This site on a bacterial DUF2384 domain-containing protein posed a mixed chemical problem. Its strands offered small hydrophobic valines interspersed with acidic and basic residues, while a neighboring loop and helix added more carboxylates. A binder had to cover the greasy spots without leaving nearby charges stripped of water and unpaired.

Target sequence: MAWRVVEHQDQVWKVSVAAERCANMTLWQLVLAFRSAGPESTAFWKPYPLQSSSKSSLFAEAERISDDRIAELLAEHVD

Starting nanobody (VHH): QVQLVETGGGLVQAGGSLRLSCAASGSTSGIRVMGWFRQAPGKEREFVATISWRRGRPYYADSVKGRFTISRDNGKNMVYLQMHSLKPEDTAIYYCAAFVRRGEGSTRTDEYWGQGTQVTVSS

Every structure and binding outcome described here came from computational prediction, with nothing measured. Residues are numbered sequentially along each chain, without an antibody numbering scheme. All edits were in the binder, and each variant was built on the best design so far, called the parent.

## Variant 1: V33T

The binder's V33, in CDR1, rested against target V12. In the computational screen, V33T was predicted to weaken binding, and no reliable bound arrangement emerged. Threonine has nearly valine's shape but swaps a methyl for a hydroxyl, so the likely cost was polarity at a hydrophobic contact.

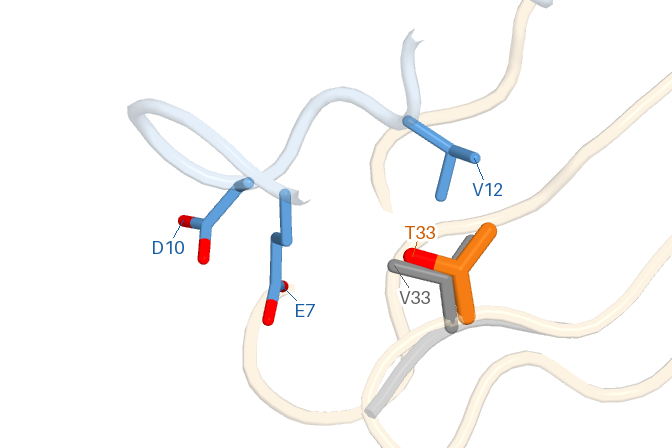
V33T near target E7, D10 and V12, with the old side chain in gray, the new one in orange and target residues in blue. In every panel, a dashed line is a polar contact in that particular model; a bond that most other predictions lack is treated as absent in the text.

## Variant 2: T107G

In CDR3, T107 made a backbone hydrogen bond with target E7 and touched A71 on the target's helix. When T107G was modeled, the complex was destabilized. The binder could not be placed with confidence. Glycine removes the side chain and frees the backbone, which may have made the loop harder to order.

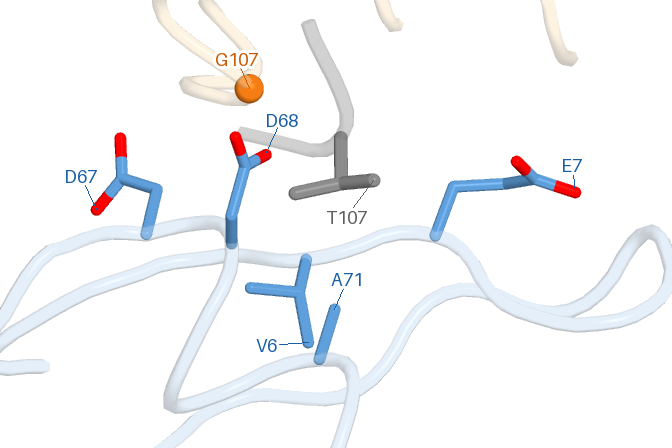
T107G with target V6, E7, D67, D68 and A71.

## Variant 3: V33F and T109S

These edits enlarged V33, the partner of target V12, and trimmed CDR3's T109, whose backbone paired with that of target V5. Against the parent, the variant lost on predicted affinity. Its pose was too uncertain to read. Phenylalanine may have crowded the contact, but neither edit could be blamed alone.

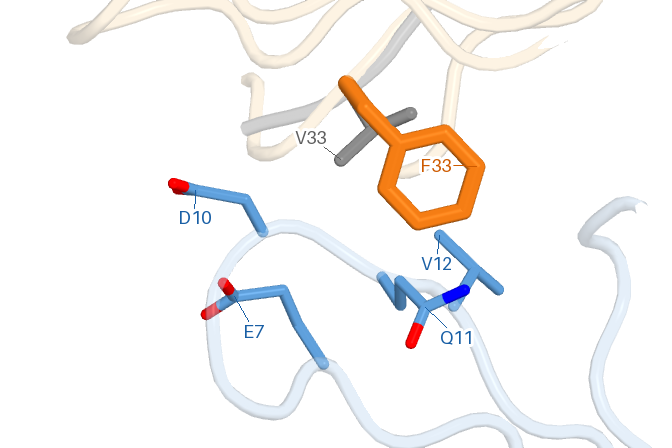
V33F laid onto the parent's pose, beside target E7, D10, Q11 and V12.

## Variant 4: T109R

T109R put a long, positively charged side chain where the binder's backbone bonded to target V5. The computed verdict was that binding worsened. Target E7 offered a carboxylate nearby, but there was no trustworthy pose to show whether arginine reached it or to explain the loss.

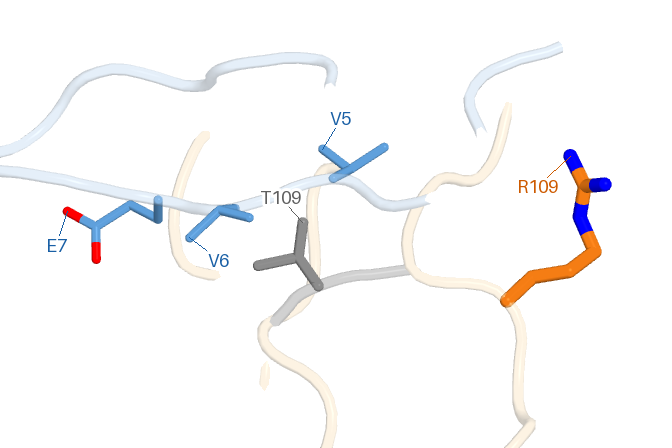
T109R superimposed on the parent's pose, with target V5, V6 and E7.

## Variant 5: R108K

CDR3's R108 lay against target R4 and D67, forming a salt bridge with the aspartate despite the like charge beside it. Applied to the parent, R108K was predicted to disfavor binding, and the new contacts could not be assigned. Since lysine kept the charge, arginine's reach or its flat, hydrogen-bonding guanidinium group probably mattered too.

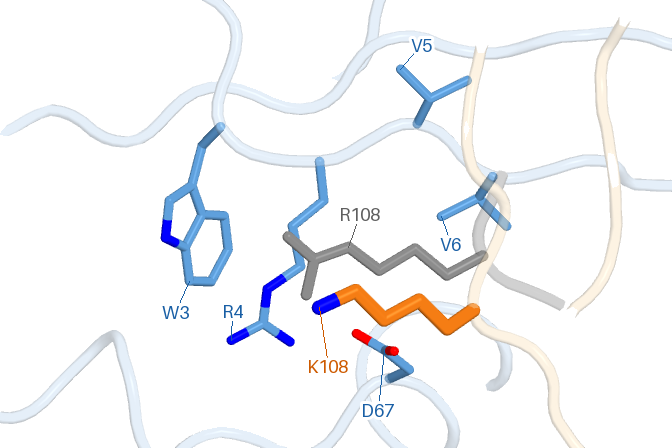
R108K among target W3, R4, V5, V6 and D67.

## Variant 6: T107I and T109H

Two CDR3 threonines changed together: T107, which contacted target E7 and A71, and T109, which paired with target V5. The screen predicted roughly unchanged binding, so the starting design remained the parent.

I107 packed against target V6, D67 and A71 but lacked the backbone bond to E7. H109 kept its backbone pairing, touched target V5 and E7, and hydrogen-bonded to E7. The binder's F99 also lost contact with V5. Gains and losses plausibly canceled.

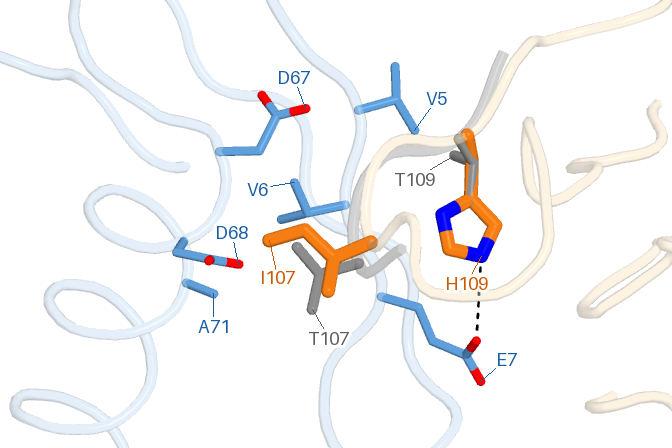
T107I and T109H with target V5, V6, E7, D67, D68 and A71.

## Variant 7: T109W

T109W placed a large indole on the residue whose backbone paired with target V5. Modeling this edit gave a less stable complex, with no dependable docking geometry. Tryptophan may have been too bulky to sit where the two backbones met.

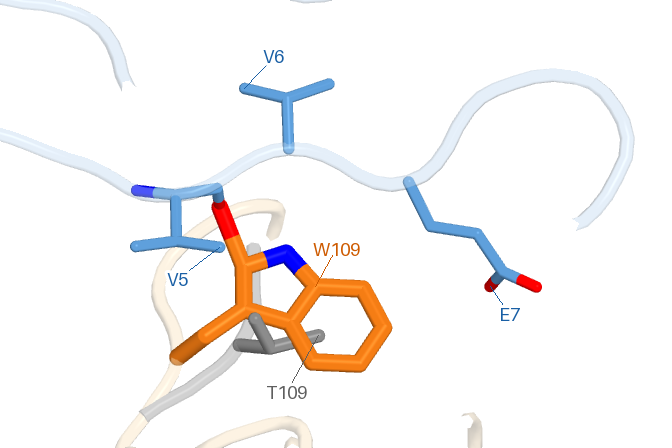
T109W beside target V5, V6 and E7.

## Variant 8: T107P

Proline replaced T107, which touched target A71 and shared a backbone hydrogen bond with target E7. Against the parent, this variant won on predicted affinity by a large margin and became the new parent.

P107 retained both interactions and added packing against target D67. Proline has no backbone NH to donate, but its carbonyl can still accept a hydrogen bond. Its ring probably held CDR3 near the bound shape while fitting against the helix.

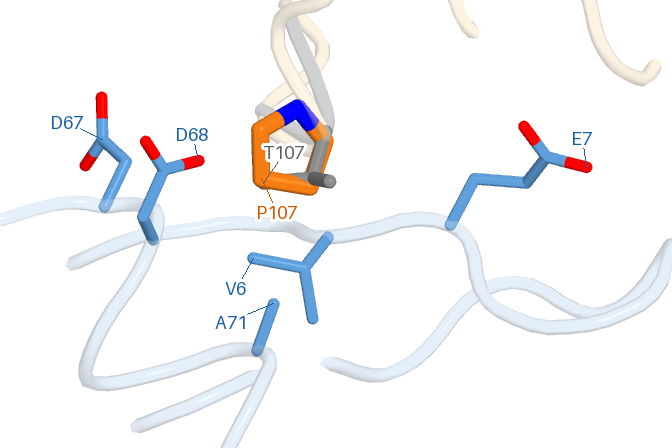
T107P with target V6, E7, D67, D68 and A71.

## Variant 9: S52Y

In CDR2, the small S52 sat against D10 in a target loop. For S52Y, the computed verdict was much worse binding. No credible bound pose was found, so a clash could only be inferred: an aromatic ring may not have fitted the space serine occupied.

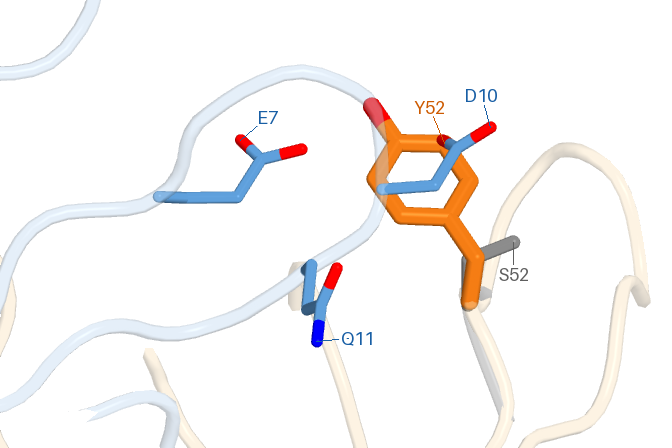
S52Y overlaid on the parent's pose, near target E7, D10 and Q11.

## Variant 10: F99Y

F99Y added a hydroxyl to the CDR3 ring that covered target V5 and V12. Applied to the parent, it favored binding in the model and was carried forward.

Y99 touched the same valines. Elsewhere, the salt bridge from binder E111 to target K14, seen in the starting design, was regained. The hydroxyl may have suited the polar surroundings, but the ring's own contacts did not explain the gain.

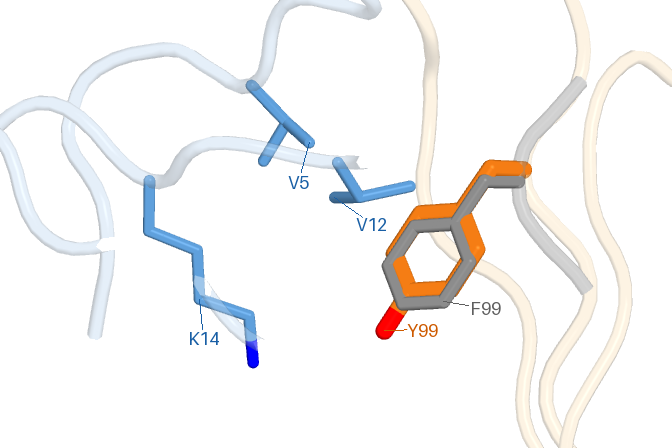
F99Y beside target V5, V12 and K14.

## Variant 11: E111I

E111I replaced the CDR3 carboxylate paired with target K14 with a branched hydrocarbon. In the screen, it was predicted to weaken binding. I111 touched target V5 instead, and that packing apparently did not repay the loss of the salt bridge.

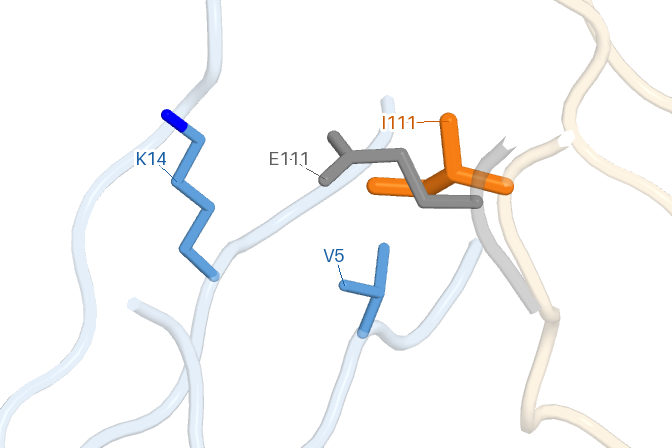
E111I with target V5 and K14.

## Variant 12: G103R and T109L

Within CDR3, G103 had no consistent target contact, while T109 held target V5 through its backbone. When G103R and T109L were modeled together, the complex was stabilized, and both edits passed into the parent.

L109 preserved the backbone bond and added packing along target V5, V6 and E7. R103 found no lasting partner. Leucine thus looked the likelier contributor, although arginine could have altered the loop's shape or charge, and neither edit was tested alone.

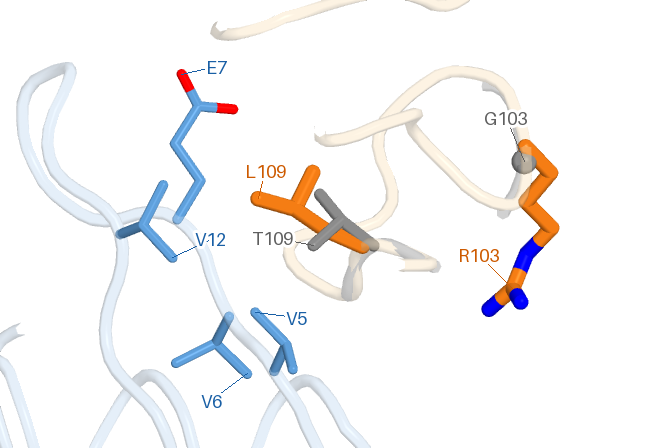
T109L and G103R with target V5, V6, E7 and V12.

## Variant 13: R108E

R108E reversed the charge of the residue that touched target R4 and formed a salt bridge with target D67. Against the parent, the variant lost heavily on predicted affinity.

E108 still lay against D67, now setting two negative charges side by side, and binder P107 lost contact with target D68. The binder's R103 picked up a salt bridge to D67 and its L109 reached target V12, but these apparently could not offset the repulsion and the missing arginine contacts.

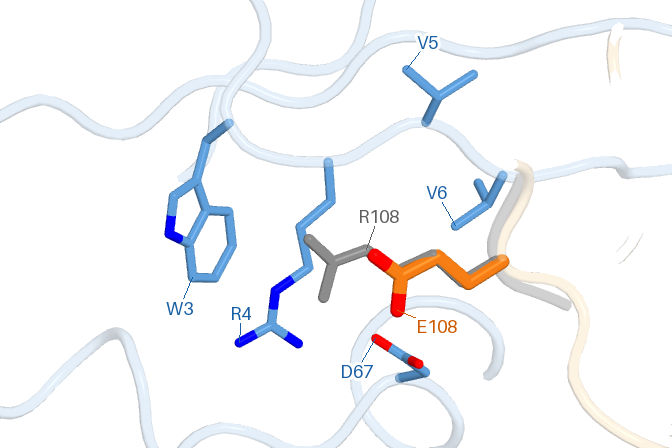
R108E among target W3, R4, V5, V6 and D67.

## Variant 14: R32N

CDR1's R32 leaned on target E7 and formed a salt bridge with it. The computed verdict on R32N was that binding held about steady, and the parent was retained. N32 only grazed E7, but the binder's R101 formed a replacement salt bridge, which probably masked the loss.

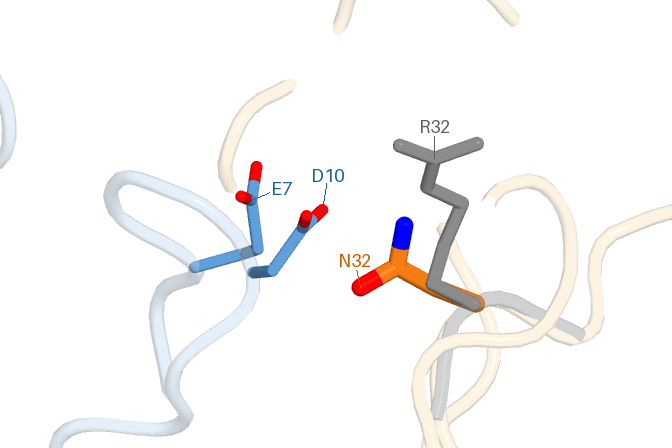
R32N near target E7 and D10.

## Variant 15: R55N and L109I

R55 in CDR2 formed a salt bridge with target D10, and L109 lay along target V5, V6 and E7. Applied together, R55N and L109I were predicted to disfavor binding.

I109 kept leucine's contacts, whereas N55 scarcely reached D10. Binder R32 and R54 took up salt bridges to D10, and binder Y59 hydrogen-bonded to target Q11. However, the binder's F47, S52 and Y99 lost their packing against target A37, D10 and V5, respectively. This suggested a broader shift in fit, which either edit might have caused.

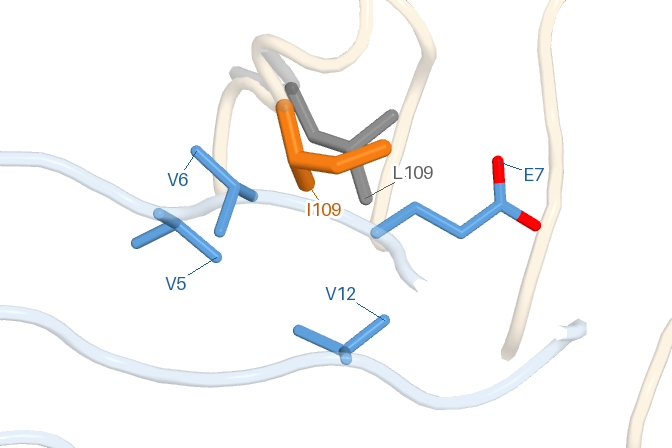
L109I beside target V5, V6, E7 and V12.

## Variant 16: P107T and L109S

P107 bonded to the backbone of target E7 and rested on the helix at D67, D68 and A71, while L109 covered the target strand from V5 to E7. The screen predicted that P107T with L109S would greatly weaken binding.

T107 kept the A71 contact and hydrogen-bonded to D67's backbone, but lost the E7 bond. S109 retained only its backbone pairing with V5. Binder R108 gained a bond to target W3's backbone, and binder F47 left target A37. Reduced loop rigidity and thinner packing probably shared the cost.

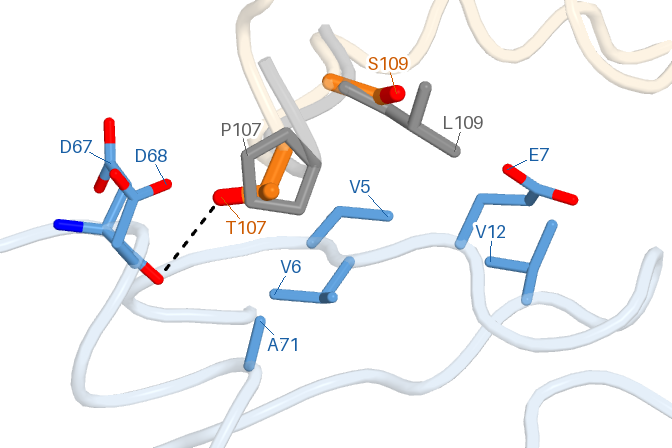
P107T and L109S with target V5, V6, E7, V12, D67, D68 and A71.

## Variant 17: S52T and R108Q

S52T added a methyl beside target D10, and R108Q neutralized the residue that lay against target R4 and D67. When the pair was modeled, the complex was strongly destabilized.

T52 still touched D10, and Q108 still touched R4 and D67, though without the salt bridge. Binder R103 again paired with D67, while P107 lost its packing on target D67 and D68. The other results at position 108 made glutamine the main suspect, but S52T could not be cleared.

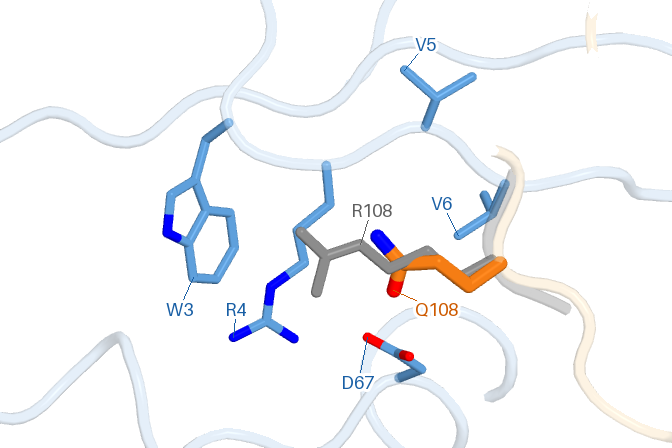
R108Q among target W3, R4, V5, V6 and D67.

## Variant 18: P107Y and R108Y

Tyrosines replaced P107, which linked target E7 and the helix, and R108, the salt-bridge partner of target D67. Against the parent, this variant fell far behind on predicted affinity.

Y107 touched only target A71. Y108 packed against target R4 and D67 and hydrogen-bonded to R4, while binder R57 gained packing on target D10. Losing the E7 backbone bond, proline's constraint and the salt bridge likely outweighed those additions, though the two edits' shares could not be separated.

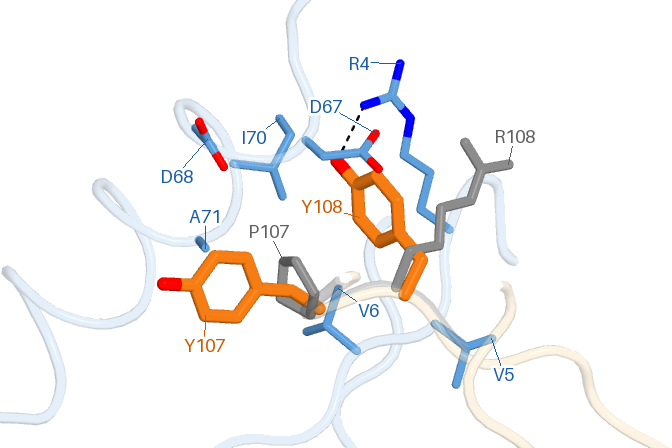
P107Y and R108Y with target R4, V5, V6, D67, D68, I70 and A71.

## What the predictions favored

The best design overall was variant 12, carrying F99Y, G103R, T107P and T109L. It was predicted to bind far better than the starting nanobody, with a confidently modeled interface.

Final sequence: QVQLVETGGGLVQAGGSLRLSCAASGSTSGIRVMGWFRQAPGKEREFVATISWRRGRPYYADSVKGRFTISRDNGKNMVYLQMHSLKPEDTAIYYCAAYVRRREGSPRLDEYWGQGTQVTVSS

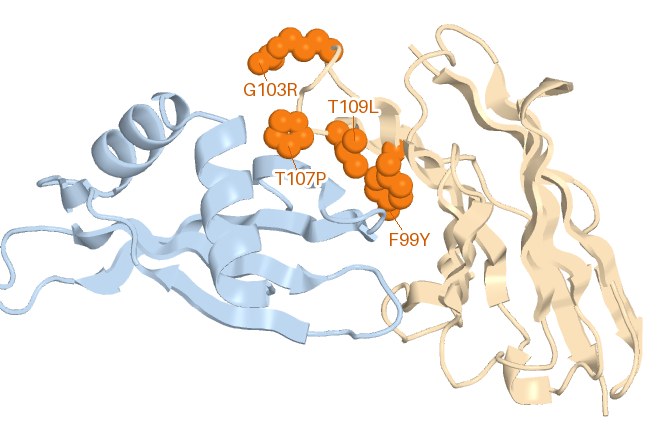
The whole final complex, with the target in pale blue, the binder in pale orange and side chains that differ from the start as orange spheres.

The predictions favored a CDR3 that paired its backbone with target V5 and E7 while reaching the adjacent helix. Binder positions 107 to 109 were central. Proline was the clear preference at 107, and arginine at 108, facing target D67, where even lysine fell short. At 109, the best design used leucine to cover the strand, although its benefit was seen only alongside G103R.

Around that core, the models preferred tyrosine at binder position 99 over target V5 and V12, valine at 33 against V12, glutamate at 111 opposite K14, and a small serine at 52 beside D10. Binder R55 and R57 supplied positive charge for target D10, while R32 appeared replaceable when another arginine could serve target E7.

The predictions argued against glycine at binder position 107, arginine or tryptophan at 109, a polar substitute at 33, a large ring at 52, and giving up the salt bridges at 108 or 111. Extra packing was favored when it left the backbone pairing and those charge pairs intact.